Nanobody substitutions against an anti-sigma factor antagonist

The target was an anti-sigma factor antagonist from Actinacidiphila alni.

Target sequence: MSESMSMVSGEASGDVAILAPEGELDHVTTPGFYNSATAALETHSLLVLDLSGLEFCDSTGLNALLRLQRRAKEAGGSIALVAPSQQVVLLLRMTATEQSLPVYDSRDQAVEAMRGRTNS

Starting nanobody, numbered sequentially along the chain: QVQLQESGGGLVQAGGSLRLSCAASGSISDTGLLTWYRQAPGKQREWVATMIGGTRLEYASSVEGRFTLSRDNAKNTVYLQMNSLKPEDTAVYYCNLLQDFDSYWGQGTQVTVSS

Co-folded model of the target and the binder:
């Protein structure tokens, strides 16, 4: 069911949405995840993707993360990852996208960093 | 737009070698990620190895030192050389190309390692 994927609109206030997929991001599950994430980006400029519940992410899932980052940047926002697997970190490092797709250990760190980056 | 075809699978005794091929119908870009995955019956699909641009290589710890990626640019083909095969390497092996924000999969090739 969709219970394993949830959106949290503004953990404390409006600009940051949190989406926490669980299980797998692969050819079967990625379209649903992508649709949820793009919907969140329609109402929030900042998106935290908590990957701590992901057991597996293949190249289809990785591609979706890259596409989400591009979409967020085009809309003037950003995304951040929380607790991605070592495989995801290695692949991000290989693509040199690590600088444009920041990674944090916890949701709190990610939210603080994203709000600090938009603080005027 | 890119089609991938795996080949080179088969039955081999433990300790043996196989070379898998992933042939692409078009050019593989310098920023394209070509990745091998494998899936044994009843198990989750597992990452094996990834190549970018023919020079950046990463391997899963379970295969490091035994498997080697290489590329033949003239044939638009990436190879996975598998040495010192173990029964645990038995799986369907899939190649994937992530390029220009698209993900392309082959249909897979069976590798069976008998003891």
């Amino acid at each position: 069911m969709s219970e394993s994927m949830s959106m949290v609109s503004g953990e404390a206030s409006g600009d940051v949405a949190i989406l926490a997929p669980e299980g797998e991001l692969d050819h079967v599950t990625t379209p649903g995840f992508y649709n949820s994430a793009t919907a969140a980006l329609e109402t929030h400029s900042l998106l935290v993707l908590d990957l701590s519940g992901l057991e597996f992410c293949d190249s289809t899932g990785l591609n979706a993360l890259l596409r989400l980052q591009r979409r967020a940047k085009e809309a003037g926002g950003s995304i951040a990852l929380v607790a991605p697997s070592q495989q995801v970190v290695l692949l991000l490092r290989m693509t040199a996208t690590e600088q444009s797709l920041p990674v944090y250990d916890s949701r709190d760190q990610a939210v603080e960093a994203m709000r600090g980056r938009t603080n005027s | 737009q890119v089609q991938l075809q795996e080949s080179g699978g088969g039955l081999v005794q433990a300790g043996g070698s196989l070379r898998l091929s992933c042939a692409a119908s078009g050019s593989i870009s310098d920023t394209g990620l070509l990745t091998w995955y494998r899936q044994a019956p009843g198990k989750q699909r597992e990452w094996v190895a990834t190549m970018i641009g023919g020079t950046r290589l990463e391997y899963a710890s379970s295969v490091e030192g035994r498997f080697t990626l290489s590329r033949d640019n003239a044939k638009n083909t990436v190879y996975l050389q598998m040495n010192s095969l173990k029964p645990e390497d038995t799986a369907v092996y899939y190649c994937n190309l992530l390029q220009d924000f698209d993900s392309y999969w082959g249909q897979g090739t069976q590798v069976t390692v008998s003891s």

All structures and binding effects here were computed and would need confirming by experiment.

Step 1 changed the binder's asparagine 96 to arginine, in CDR3, and gave a poorer predicted binder. A small neutral amide became a long cation, but neither design had a reliable pose, so contacts could not explain the decline.

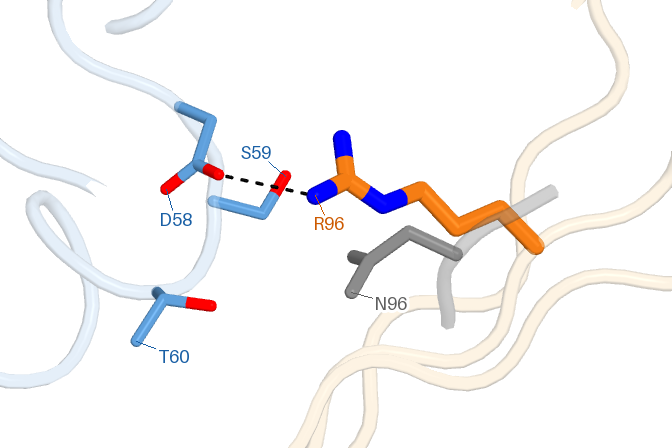
Asparagine 96 to arginine by target Asp58, Ser59 and Thr60, with the old side chain gray, the new one orange and the target blue. Dashes in these pictures mark polar contacts in a single prediction; the text follows the consensus of the predictions, so the two can differ.

Step 2 combined arginine 56 to tyrosine in CDR2 with aspartate 102 to glutamate in CDR3. The calculation disfavored the pair, which removed a positive charge and lengthened an acid. The pose remained uncertain.

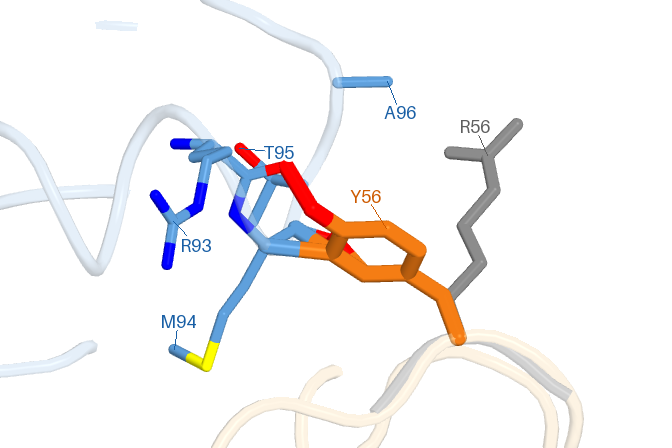
Arginine 56 to tyrosine by target Arg93, Met94, Thr95 and Ala96, with the old binder laid onto the new pose.

In step 3, glutamate 58 to proline in CDR2 and phenylalanine 101 to tyrosine in CDR3 together underperformed in silico. Proline restricts the backbone and tyrosine adds a hydroxyl, but without a dependable pose neither could be blamed.

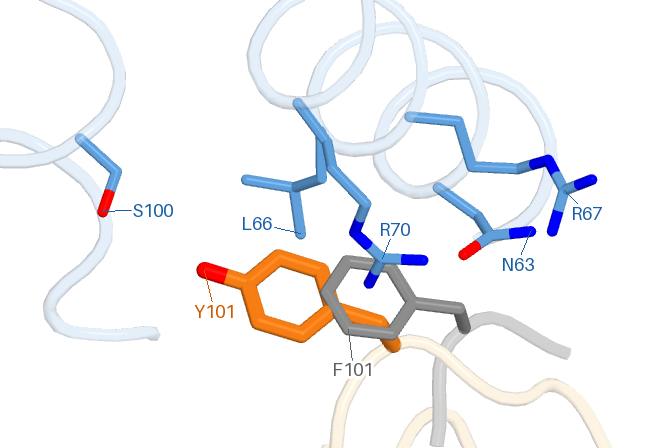
Phenylalanine 101 to tyrosine by target Asn63, Leu66, Arg67 and Arg70.

Step 4 paired arginine 56 to tyrosine with glutamate 58 to proline and was predicted to bind worse. Removing both these charges from CDR2 left the binder's placement unresolved.

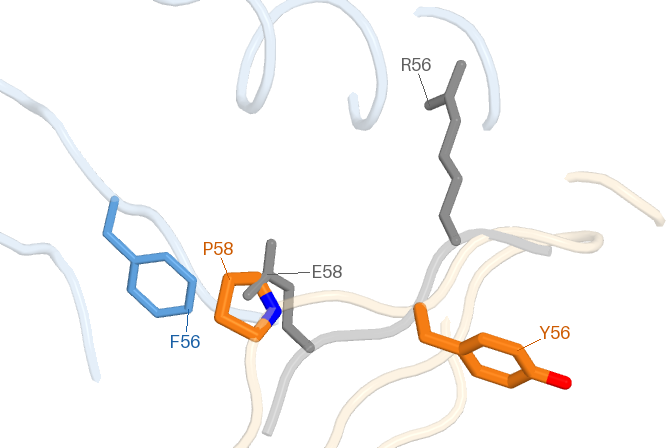
Arginine 56 to tyrosine and glutamate 58 to proline by target Phe56, with the old binder laid onto the new pose.

Step 5, glutamate 58 to glutamine with leucine 98 to glutamate, was predicted to diminish binding. It neutralized a CDR2 acid and put a charge in place of a CDR3 hydrophobe, with no trustworthy contacts to interpret.

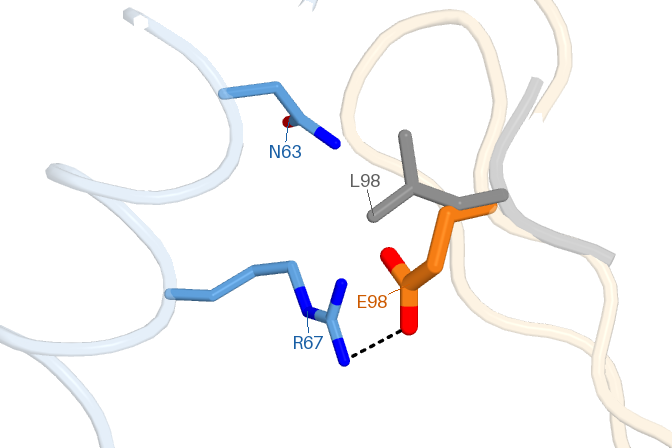
Leucine 98 to glutamate by target Asn63 and Arg67, with the old binder laid onto the new pose.

Step 6 took glutamate 58 to aspartate and leucine 98 to phenylalanine, yielding a poorer predicted binder. Both kept their chemical class while changing size, and the pose was still unsettled.

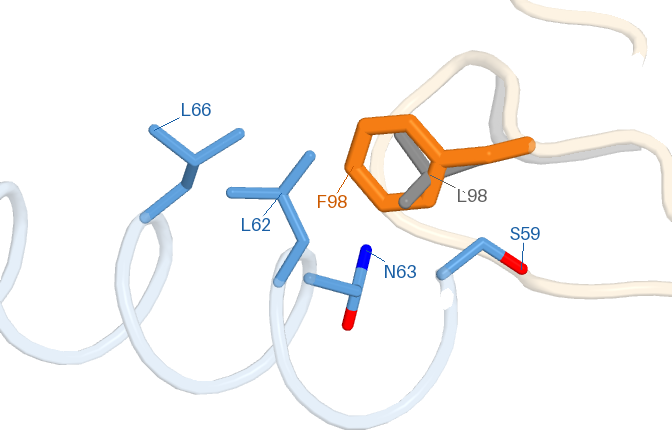
Leucine 98 to phenylalanine by target Ser59, Leu62, Asn63 and Leu66.

Step 7 tested glutamate 58 to phenylalanine alone, which the calculation disfavored. An aromatic ring served less well than the acid, for reasons the uncertain model could not show.

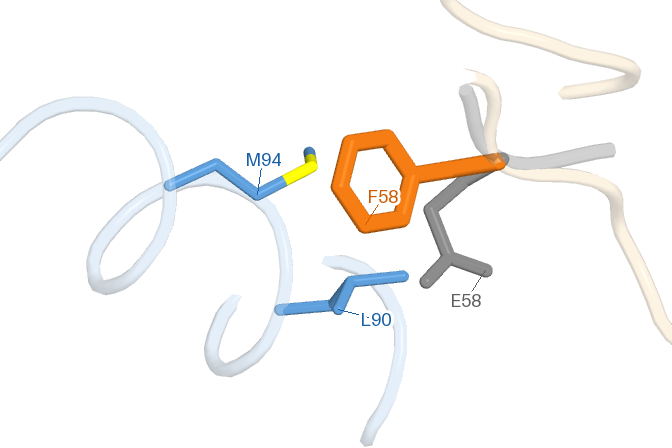
Glutamate 58 to phenylalanine by target Leu90 and Met94.

In step 8, arginine 56 to tyrosine with phenylalanine 101 to aspartate underperformed in silico. The pair made the binder more negative and produced no credible pose. The starting sequence remained the working design.

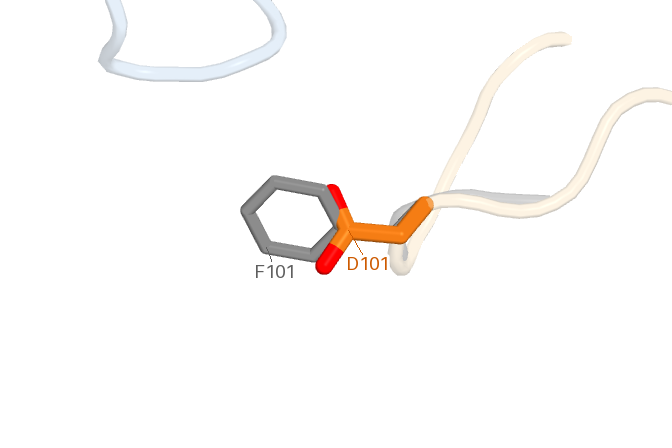
Phenylalanine 101 to aspartate, with the old binder laid onto the new pose and no target residue near enough to draw.

Step 9 joined leucine 34 to methionine in CDR1 with phenylalanine 101 to tyrosine, and was predicted to bind far better. A well-defined pose emerged, and this became the working design. The binder's Tyr101 lay against target Leu66, Arg67 and Arg70, while its backbone hydrogen-bonded to target Asn63. An aromatic ring can suit such a patch, covering both a leucine and the long arms of arginines. The binder's Met34 made no consistent target contact and may have acted by shaping the nanobody itself. Neither substitution was tested alone, and the same tyrosine had been part of the disfavored pair in step 3, so the gain belonged to the combination.

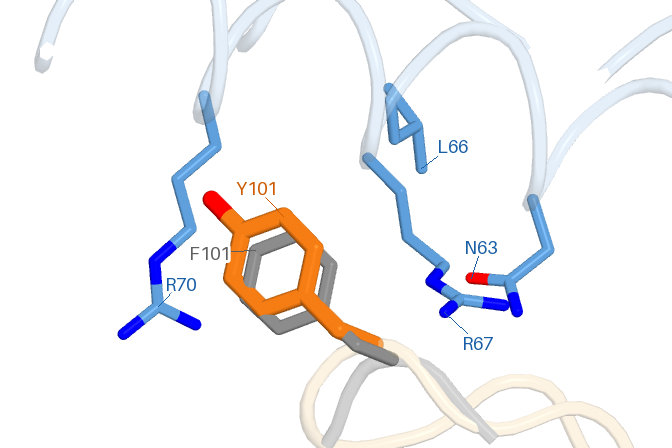
Phenylalanine 101 to tyrosine by target Asn63, Leu66, Arg67 and Arg70.

Step 10 changed tyrosine 101 to histidine and gave a far poorer predicted binder. The pose became unreliable. The smaller, more polar ring probably could not replace tyrosine's packing against target Leu66, Arg67 and Arg70.

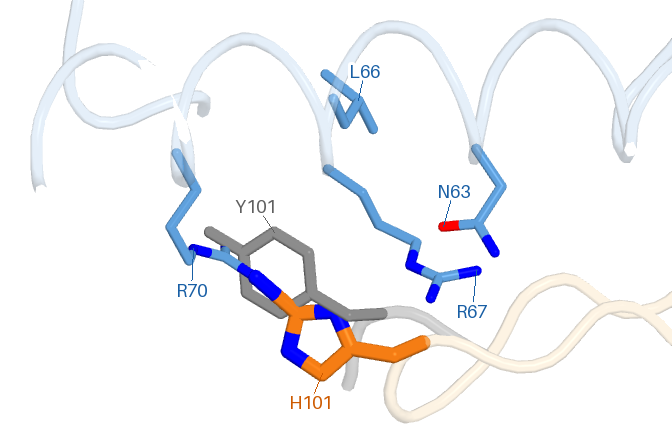
Tyrosine 101 to histidine by target Asn63, Leu66, Arg67 and Arg70.

Step 11, threonine 35 to isoleucine in CDR1, was strongly disfavored by the calculation. The threonine had only grazed target Ser59, yet its replacement left no clear pose. So light a contact did not explain the loss, although a bulkier side chain without a hydroxyl might have crowded this polar spot or disturbed the binder's own packing.

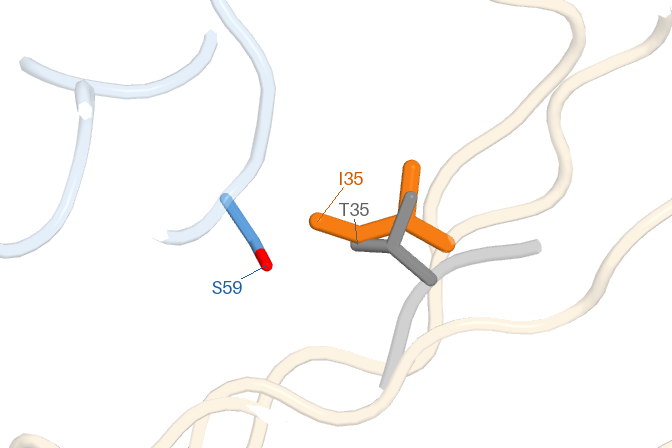
Threonine 35 to isoleucine by target Ser59.

In step 12, tyrosine 101 to glutamine was predicted to diminish binding sharply, and the pose again lost definition. Glutamine could in principle keep the backbone hydrogen bond to target Asn63. Taken with the histidine result, this suggested that tyrosine's broad ring mattered more than simply having a polar group there.

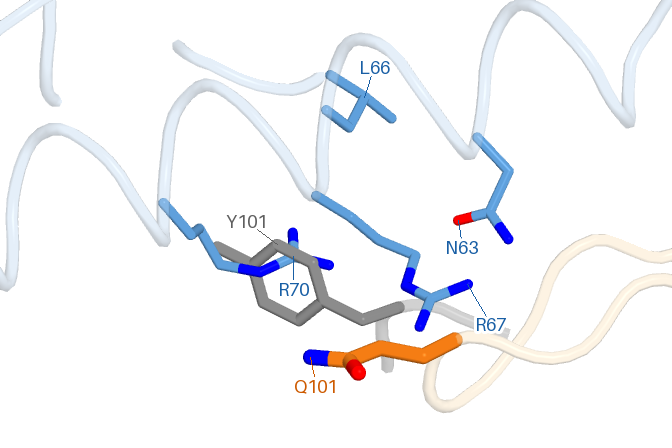
Tyrosine 101 to glutamine by target Asn63, Leu66, Arg67 and Arg70.

Step 13 changed serine 103 to aspartate in CDR3. It outperformed the working design in silico and replaced it. The serine had merely rested against target Asn63, whereas the aspartate hydrogen-bonded to target Thr60 and Asn63 and packed against Thr60. A carboxylate is a good acceptor for hydroxyl and amide donors, which plausibly accounted for the gain. Elsewhere, the binder's framework Tyr37 lost its contact with target Phe56.

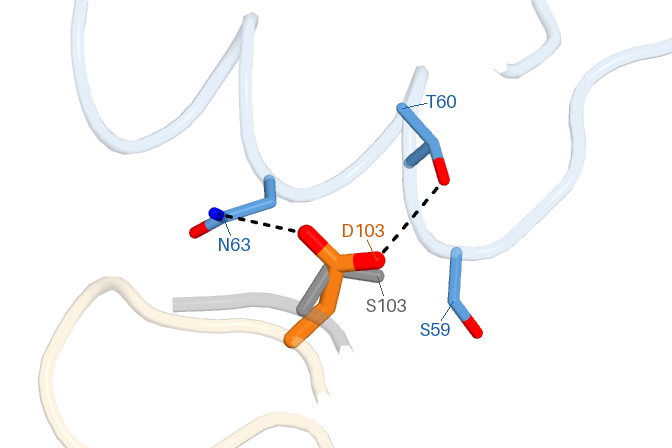
Serine 103 to aspartate by target Ser59, Thr60 and Asn63.

Step 14 made two CDR2 substitutions, methionine 51 to tyrosine and arginine 56 to methionine, and was predicted to bind worse. The binder's Met51 had brushed target Met94, but the tyrosine held no lasting contact. The new Met56 packed against that target methionine as the arginine had, while the binder's Thr50 lost touch with it. Thinner coverage of target Met94 was a possible cause, though the two substitutions could not be separated.

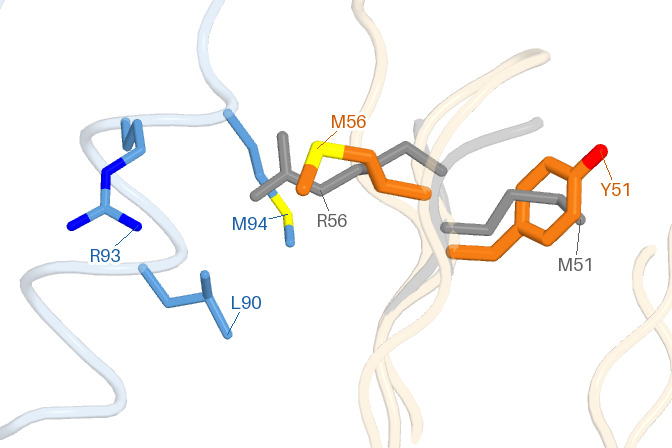
Methionine 51 to tyrosine and arginine 56 to methionine by target Leu90, Arg93 and Met94.

In step 15, isoleucine 52 to lysine and leucine 57 to methionine, both in CDR2, gave a better predicted binder and were carried forward. The isoleucine had packed against target Met94, and the lysine kept that contact while adding a hydrogen bond to its backbone. Lysine can do both because its hydrocarbon arm ends in an amine able to reach a carbonyl. Binder position 57 had no regular target contact before or after, and the binder's Tyr37 regained target Phe56. The new hydrogen bond was a likely contributor, but the lysine was not tested alone.

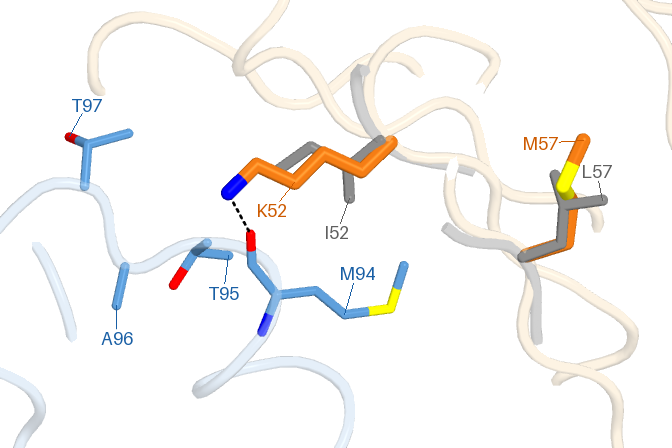
Isoleucine 52 to lysine and leucine 57 to methionine by target Met94, Thr95, Ala96 and Thr97.

Step 16 combined leucine 33 to tryptophan in CDR1 with tyrosine 101 to aspartate, and underperformed badly in silico. No dependable pose survived. The leucine had packed against target Met94 and Thr95, where tryptophan may have been too large. Aspartate offered a charge complementary to target Arg67 and Arg70 but gave up the ring that had covered them and Leu66. Either change could have caused the loss.

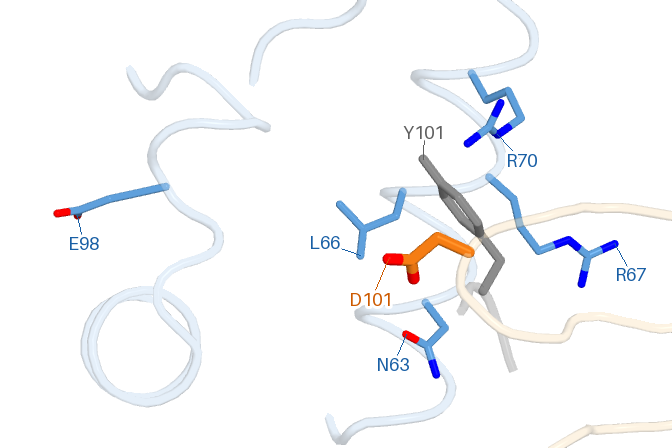
Tyrosine 101 to aspartate by target Asn63, Leu66, Arg67, Arg70 and Glu98.

Step 17, leucine 33 to threonine with glutamate 58 to leucine, was predicted to bind far worse, and its pose was uncertain. The shorter threonine may have covered target Met94 and Thr95 poorly. The glutamate had packed against target Leu90 and Met94, so leucine might have seemed a natural match, but the contacts could not show whether it helped or harmed within this pair.

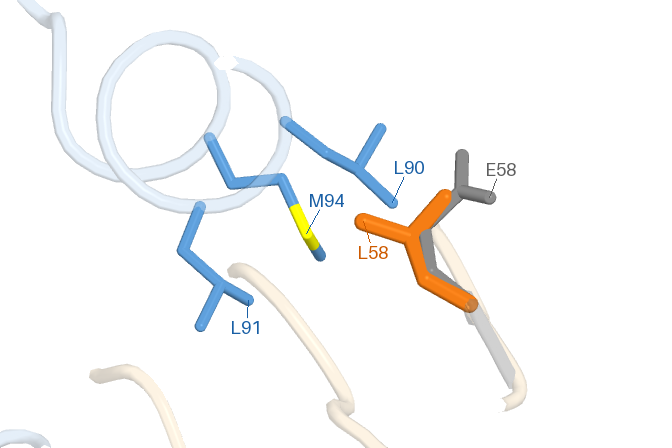
Glutamate 58 to leucine by target Leu90, Leu91 and Met94, with the variant laid onto the earlier design's pose.

The best design overall was that of step 15, a far better predicted binder than the start, with a confidently modelled interface. It carried leucine 34 to methionine, isoleucine 52 to lysine, leucine 57 to methionine, phenylalanine 101 to tyrosine and serine 103 to aspartate.

Final nanobody: QVQLQESGGGLVQAGGSLRLSCAASGSISDTGLMTWYRQAPGKQREWVATMKGGTRMEYASSVEGRFTLSRDNAKNTVYLQMNSLKPEDTAVYYCNLLQDYDDYWGQGTQVTVSS

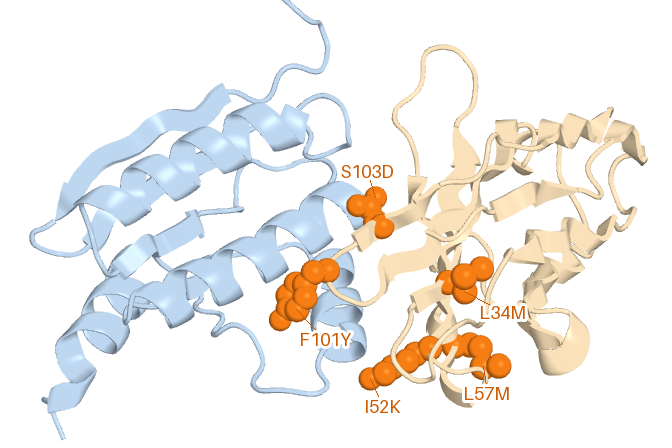
The final complex, with the target pale blue, the binder pale orange and side chains that differ from the start as orange spheres.

For this target, the predictions favored a large aromatic at binder position 101, with tyrosine, introduced alongside Met34, covering target Leu66, Arg67 and Arg70. Nearby, the binder's Leu98 packed against target Leu62 and Asn63. The polar patch at target Ser59 and Thr60 suited hydrogen-bonding partners, supplied by the binder's Asn96 and Asp103 respectively. Around target Met94, the favored design placed Leu33, Thr50, Lys52, Arg56 and Glu58, whose carbon-rich portions provided packing while the lysine also reached the target backbone.

The binder's framework, never varied, supplied much of the remaining modelled interface. Its Tyr37, Gln44 and Arg45 gathered around target Phe56 while forming polar bonds to target Ser59, Glu24 and Asp58 respectively, the last a salt bridge. Its Trp47 lay against target Gln87, Leu90 and Leu91, and its Trp105 hydrogen-bonded to target Thr60.

The calculation argued against histidine or glutamine at binder position 101 and isoleucine at 35, and, on the poorly placed starting design, against arginine at 96 and phenylalanine at 58. Every variant that replaced the binder's Leu33, Arg56, Glu58 or Leu98 was also disfavored, though nearly all carried a second substitution, so the case for keeping those residues was more tentative.